# Designing a minibinder against a bacterial four helix bundle protein

The binder covers a surface of its target, a bacterial four helix bundle protein, where an aromatic-rich loop and its flanking helices meet both ends of the chain.

Target sequence: MKLEELKVYQISMDLADEVHDLVTQWDHFYKYSTAQQLLDAADSISANISEGFGRFHFKDHKNFLYFSRGSLFETKTWLTKAYRRNLITEEKFNELIEKYNSLGIKLNNYINSIGPKNS

Starting binder, 93 residues: NEEEDEPFTPEELAKYQKNAQEMLEIKQEIVIVAVNSDGDEESKKEIRKLLKKLKKAMKKARRELKGVKNKEFRDLMENYKEFVAHQEELLAQ

The predicted pose of the binder on its target:
């Protein structure tokens, strides 16, 4: 399908899988709190890319990409919380933050390709 | 004009939906090429080809829905006009 050809979508899906694999290791208490919030945020990045891709109007498309970018910031916040709660190592935290920062650059480029920042 | 808004007849709605879907599919192709590429000349050439195809689809839509006074159709056509202009601006960079 055409959506699956979009590299920014592929990357967002792969990163959400990494987050999923990470949080399934956490004890029961955190699965219904920190893990759920982190995974929901990570999954929302690709879900919003997908929603925008199907919109007839580029302004609607762009709005969903803004929502995707918001979910990316939320994902980084929940990663930071997980690190501060000793749920992930410093090495894994730095690795994932770096990957999400790179995704953020690609997402901003995508937003700009759809239309001017104010349109 | 933008103040007039009549519902589509069933025939007009079918034409609108078919044309809107065709335009969306071409837009999606343009987006994939633009977003996946690094702005290389081969990608720009493909985008120019696809923009010609999109303009042709837009012209067909205007012809098939000539005289239709429907806000959704007007908004769609204006939105795609703006998208084309933006892509042409990016190609000129």
């Amino acid at each position: 399908m055409k959506l699956e050809e979009l590299k920014v979508y592929q990357i967002s899906m792969d990163l959400a899988d990494e987050v999923h694999d990470l949080v399934t290791q956490w004890d029961h208490f955190y699965k219904y709190s920190t893990a759920q919030q982190l995974l929901d945020a990570a999954d929302s990045i690709s879900a919003n890319i997908s929603e925008g891709f199907g919109r007839f109007h580029f302004k609607d498309h762009k709005n969903f990409l803004y929502f995707s970018r918001g979910s990316l910031f939320e994902t980084k916040t929940w990663l930071t919380k997980a690190y501060r709660r000793n749920l992930i190592t410093e090495e894994k935290f730095n690795e994932l933050i770096e990957k999400y920062n790179s995704l953020g650059i690609k997402l901003n480029n995508y937003i700009n390709s759809i239309g001017p920042k104010n349109s | 004009n933008e103040e007039e808004d009549e519902p589509f007849t069933p025939e007009e709605l079918a034409k609108y939906q078919k044309n809107a879907q065709e335009m969306l599919e071409i837009k999606q192709e343009i987006v994939i090429v633009a977003v996946n590429s690094d702005g290389d000349e081969e990608s720009k050439k493909e985008i120019r080809k696809l923009l010609k195809k999109l303009k042709k689809a837009m012209k067909k839509a205007r012809r098939e829905l000539k005289g239709v006074k429907n806000k959704e159709f007007r908004d769609l056509m204006e939105n795609y006009k703006e998208f084309v202009a933006h892509q042409e601006e990016l190609l000129a960079q």

Binder helix 1 meets the target's N-terminal patch, from K2 to K7. Helices 1 and 3 share the target's loop region, F53 to H61, and its C-terminal patch, Y110 to P116. Every structure here is computed, so each effect on binding is a prediction rather than a measurement.

Each mutant is made from the running best, initially the starting binder, and compared with it. Residues belong to the binder unless marked as the target's.

## The C-terminal patch and the aromatic loop

Problem: A34 has no steady target contact, while H86 hydrogen-bonds to the backbone of target N112 and G115 and rests against G115 and P116. What does A34V+H86F do?

Solution: Predicted affinity rises, and this mutant becomes the running best. F86 gives up the hydrogen bonds but lies along target S113 through P116, while V34 grazes target S113. Broader nonpolar packing probably suits this patch, although either edit could contribute.

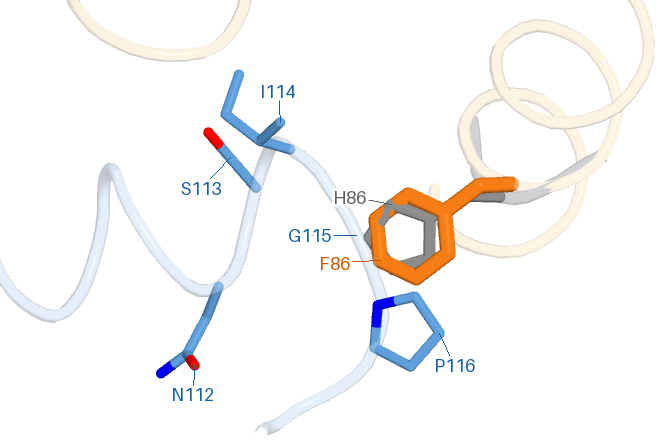
H86F beside target N112 through P116, with the old side chain gray, the new one orange and target residues blue. Each close-up shows one of several predicted models, with close polar atoms joined by dashes; some don't hold up in repeat predictions, and the text doesn't count them.

Problem: Y16F+Y80F removes two hydroxyl groups. Y16 makes no lasting target contact, whereas Y80 packs against target F56 and hydrogen-bonds to its backbone. What follows?

Solution: The predicted effect is positive, and both edits join the running best. F80 only brushes target F56, and F16 stays out of steady contact. These contacts do not explain the gain.

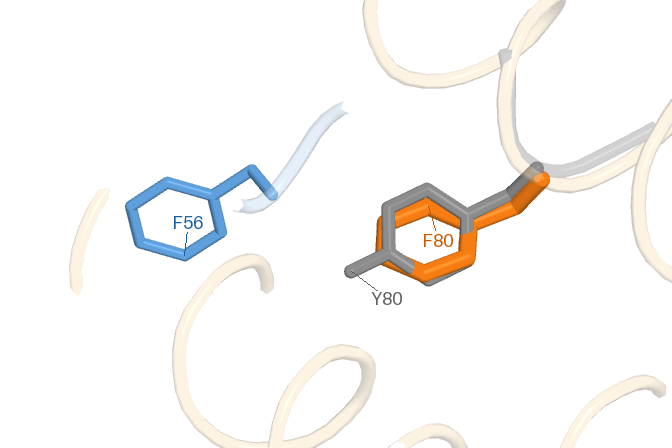
Y80F next to target F56.

Problem: V31 sits against target H61, Y110 and I114, and V34 grazes target S113. How does V31Y+V34L fare?

Solution: Predicted affinity falls, so both valines stay. The larger residues keep the same partners and V35 gains target V8, but F83 loses target F58. Extra bulk on helix 1 may shift how helix 3 sits.

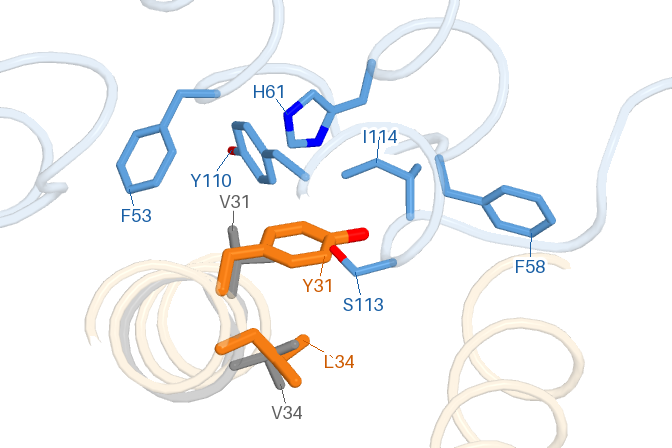
V31Y+V34L among target residues including H61, Y110, S113 and I114.

Problem: Q21 lightly touches target F56, as L90 does target S113. What is the effect of Q21E+L90G?

Solution: Predicted affinity is essentially unchanged, and the running best stands. E21 packs against target F56, while G90 has no steady contact. Both positions seem peripheral, though opposing effects could cancel.

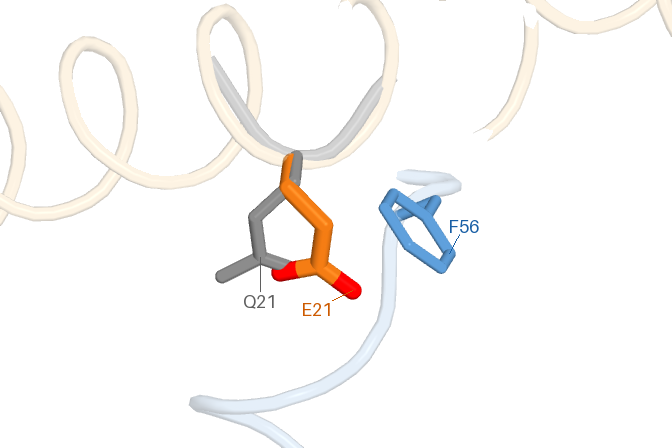
Q21E beside target F56.

Problem: On helix 3, D75 skims target H57, and L76 lies against target F56 and H57. What happens with D75N+L76A?

Solution: The predicted effect is strongly negative, and neither edit is kept. N75 still skims target H57, but A76 reaches only target F56, and F83 loses target F58. Alanine is probably too short to cover the neighboring rings, though the lost charge at 75 may also matter.

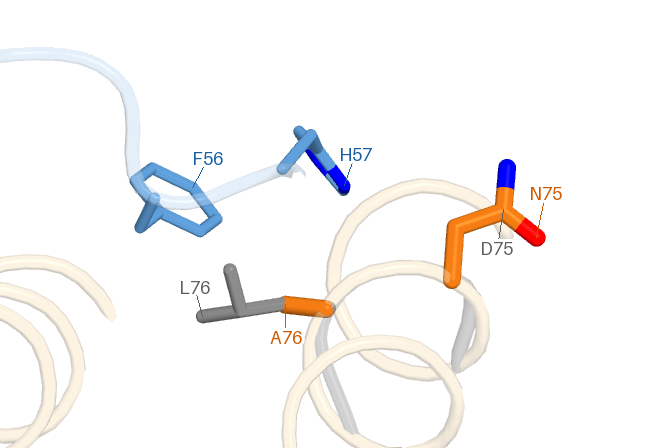
D75N+L76A with target F56 and H57.

Problem: V31 contacts target H61, Y110 and I114, while F86 covers target S113 through P116. What does V31P+F86L bring?

Solution: Predicted affinity falls sharply, and the mutant is dropped. It has no reliable modeled placement, so its contacts are unknown. Proline lacks a backbone NH and may distort helix 1, while leucine offers no flat ring.

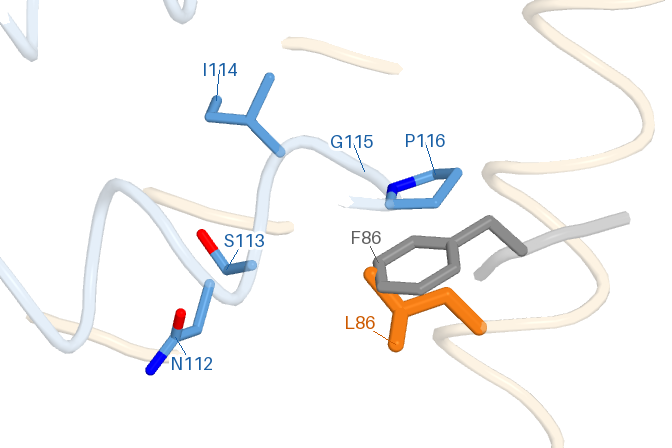
F86L beside target N112 through P116.

## The N-terminal patch and the helix 3 contacts

Problem: N36 hydrogen-bonds to the backbone of target E5 and K7 and leans on K7. L76 covers target F56 and H57. How does N36I+L76S compare?

Solution: A large fall in predicted affinity leaves the running best in place. No dependable bound arrangement emerges. Isoleucine cannot make side-chain hydrogen bonds, and serine offers the rings little nonpolar surface, so both sites may suffer.

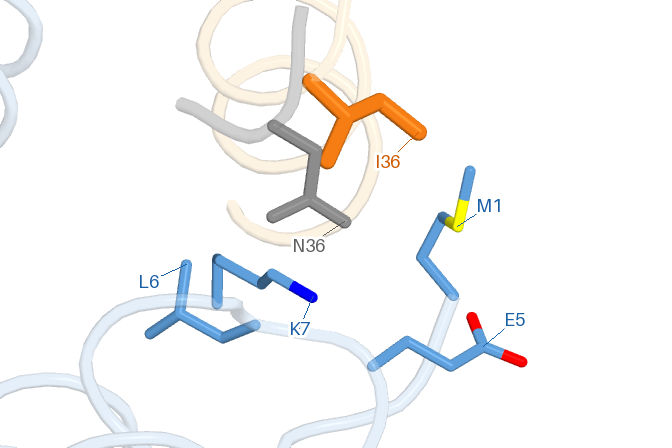
N36I near target E5, L6 and K7.

Problem: I32 nestles against target K2, E5 and F53, and Q87 hydrogen-bonds to the backbone of target S113. What comes of I32W+Q87F?

Solution: The predicted effect is strongly negative, and the edits are discarded. The binder's position becomes uncertain. Tryptophan may overfill the space at 32, and phenylalanine cannot replace glutamine's hydrogen bond.

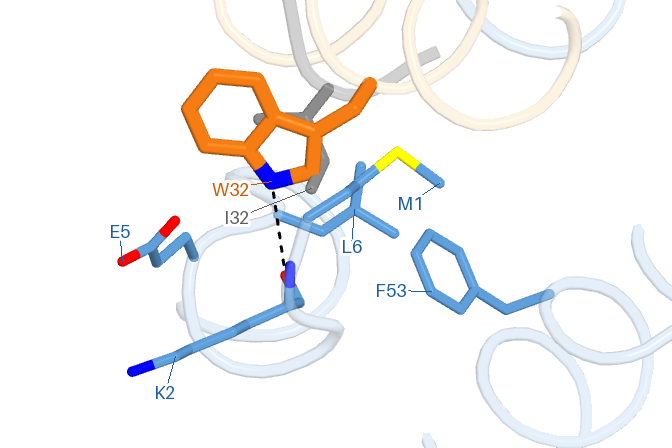
I32W among target residues including K2, E5 and F53.

Problem: L76 touches target F56 and H57, and F86 spans target S113 through P116. Where does L76I+F86H lead?

Solution: Predicted affinity falls, so L76 and F86 remain. I76 keeps the same partners, and H86 regains its bonds to the target backbone but does not pack against target S113 or I114. V31 also loses target H61, and F83 loses target F58. The result fits a preference for phenylalanine at 86, although isoleucine's different branching could contribute.

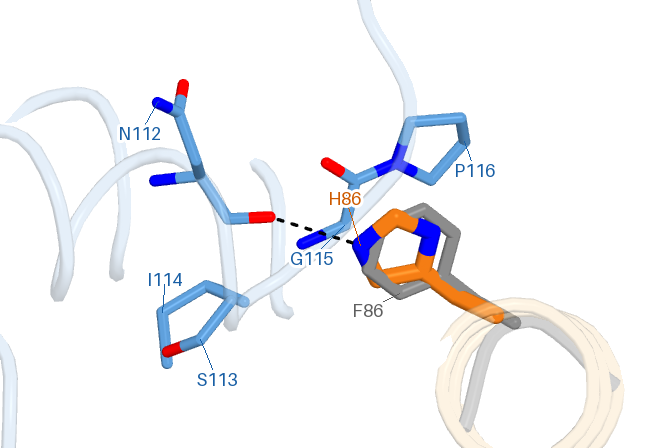
F86H alongside target N112 through P116.

Problem: K27 hydrogen-bonds to target H61 and the backbone of target R55, while I32 meets target K2, E5 and F53. What does K27L+I32D do?

Solution: Predicted affinity falls steeply, and the running best holds. The mutant cannot be placed with confidence. Leucine removes a hydrogen-bond donor, and aspartate's charge is probably unwelcome beside the target's acidic E5 and nonpolar F53.

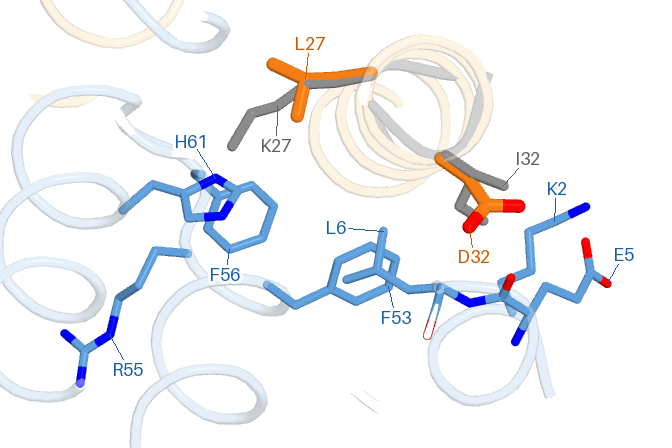
K27L+I32D laid onto the running best's pose, near target K2, E5, F53, R55 and H61.

## The loop backbone and its flanking helices

Problem: Q28 packs against target F53 and hydrogen-bonds to its backbone, and E82 rests on target F58. What is the result of Q28L+E82L?

Solution: The predicted effect is negative and large, so neither leucine is adopted. Each keeps its aromatic partner, but the hydrogen bond at 28 disappears, V31 loses target H61, and F83 loses target F58. Glutamine may hold an alignment that packing alone cannot, though the edit at 82 could share the blame.

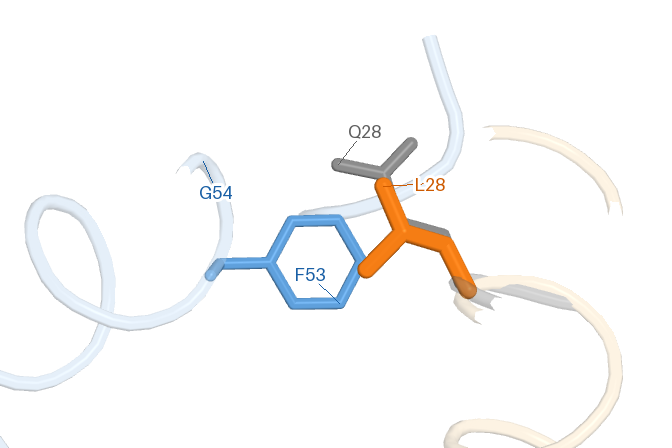
Q28L beside target F53 and G54.

Problem: A20 touches target F56, and K27 bonds to target H61 and the backbone of target R55. How does A20Y+K27H turn out?

Solution: Predicted affinity falls a long way, and the mutant is set aside. Y20 still contacts target F56, but H27 merely brushes target R55 and F56, without lysine's hydrogen bonds. V31 gains packing with target F53 and N79 with target F56, while F83 loses target F58. Histidine likely lacks the reach, and tyrosine's bulk may shift the fit.

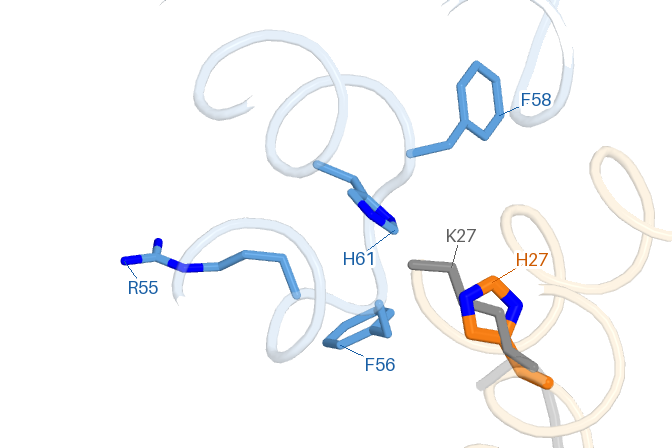
K27H with target R55, F56, F58 and H61.

## The target's tail and sites across the interface

Problem: I32K+F86V alters one residue lying against target K2, E5 and F53 and another lying along target S113 through P116. What follows?

Solution: The predicted effect is strongly negative, and the running best is retained. Modeling yields no trustworthy complex. Lysine may be repelled by target K2, and valine is probably too small to span the tail.

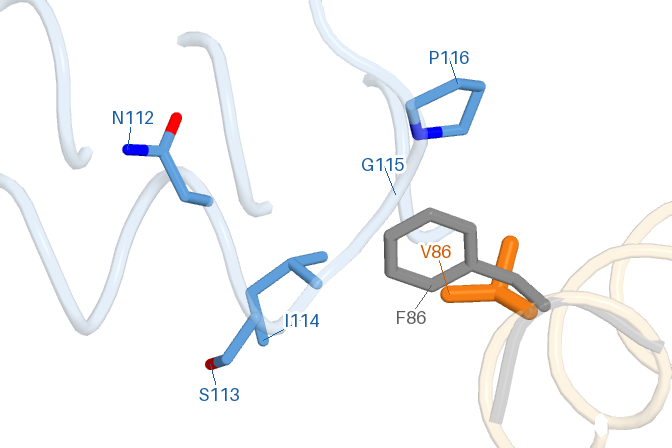
F86V laid onto the running best's pose, beside target N112 through P116.

Problem: N79 hydrogen-bonds to the backbone of target F56 and F58 and touches target H57. F86 covers target S113 through P116. What happens with N79I+F86S?

Solution: Predicted affinity falls heavily, and both edits are left behind. Where the binder sits is unresolved. Plausibly, isoleucine forfeits the bonds to the loop while serine forfeits packing at the tail.

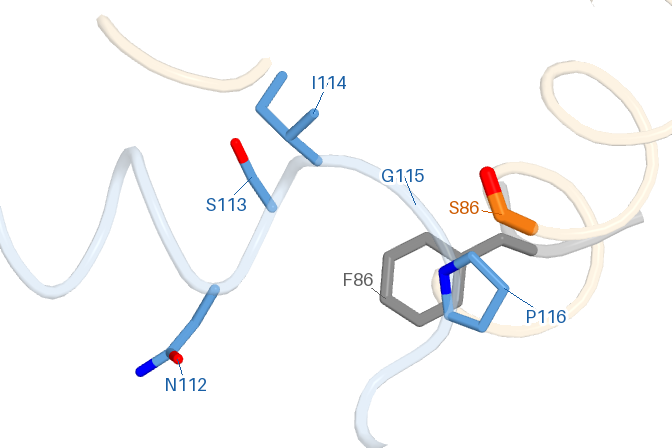
F86S near target N112 through P116.

Problem: L24 on helix 1 leans on target F56, and F86 on target S113 through P116. How does L24I+F86H fare?

Solution: A large negative predicted effect leaves the running best unchanged. I24 still meets target F56, while H86 bonds to the backbone of target N112 and packs only against target G115 and P116. V35 gains target V8, and F83 loses target F58. The fall exceeds that of L76I+F86H, suggesting that side-chain shape matters at 24.

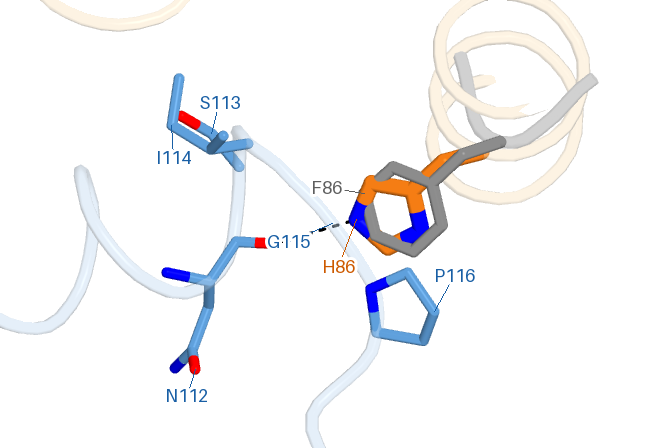
F86H with target N112 through P116.

Problem: N79 touches target H57 and bonds to the backbone on either side of it, while F86 lies along target S113 through P116. What does N79D+F86H do?

Solution: Predicted affinity falls, and the edits are not carried forward. D79 packs against target H57 and F58 but bonds only to the backbone of F58. H86 resumes its starting contacts, and K27 trades its bond to target H61 for one to the backbone of target F56. Aspartate's lack of a donor and histidine's narrower packing may both contribute.

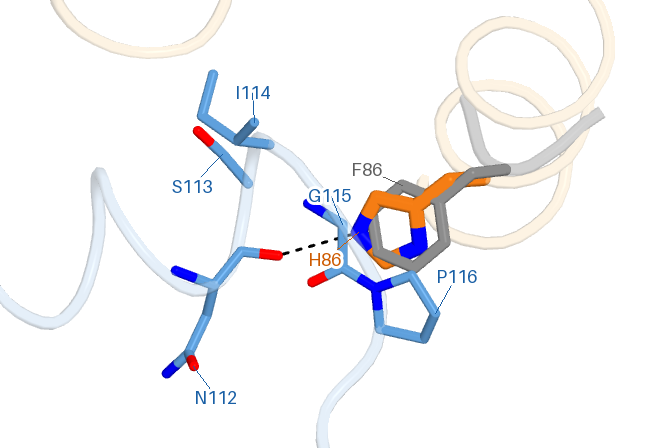
F86H next to target N112 through P116.

## The whole interface

The overall best design is Y16F+A34V+Y80F+H86F. Its predicted affinity is far above that of the start, and its interface is modeled with confidence.

Final sequence: NEEEDEPFTPEELAKFQKNAQEMLEIKQEIVIVVVNSDGDEESKKEIRKLLKKLKKAMKKARRELKGVKNKEFRDLMENFKEFVAFQEELLAQ

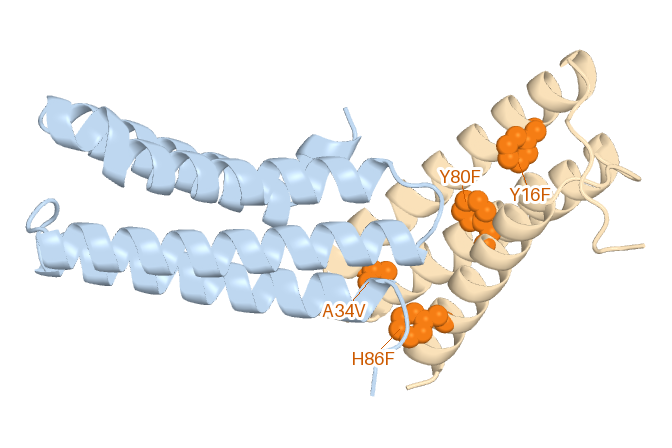
The final complex, with the target pale blue, the binder pale orange and the side chains that differ from the start as orange spheres.

Because the edits come in pairs, preferences at single positions are inferences. At the target's C-terminal patch, the predictions favor a broad nonpolar ring at binder position 86 and a compact valine at 31. At the N-terminal patch, they favor a medium-sized hydrophobic residue at 32. Around target F56, they favor leucines at 24 and 76 and a small residue at 20, and they do not require a hydroxyl at 80.

They also favor keeping the polar side chains that reach the target's backbone: K27, Q28, N36, N79 and Q87. The predictions argue against making these hydrophobic, shortening 76, replacing F86 with a smaller or more polar residue, placing charge or great bulk at 32, or putting proline or a large ring at 31.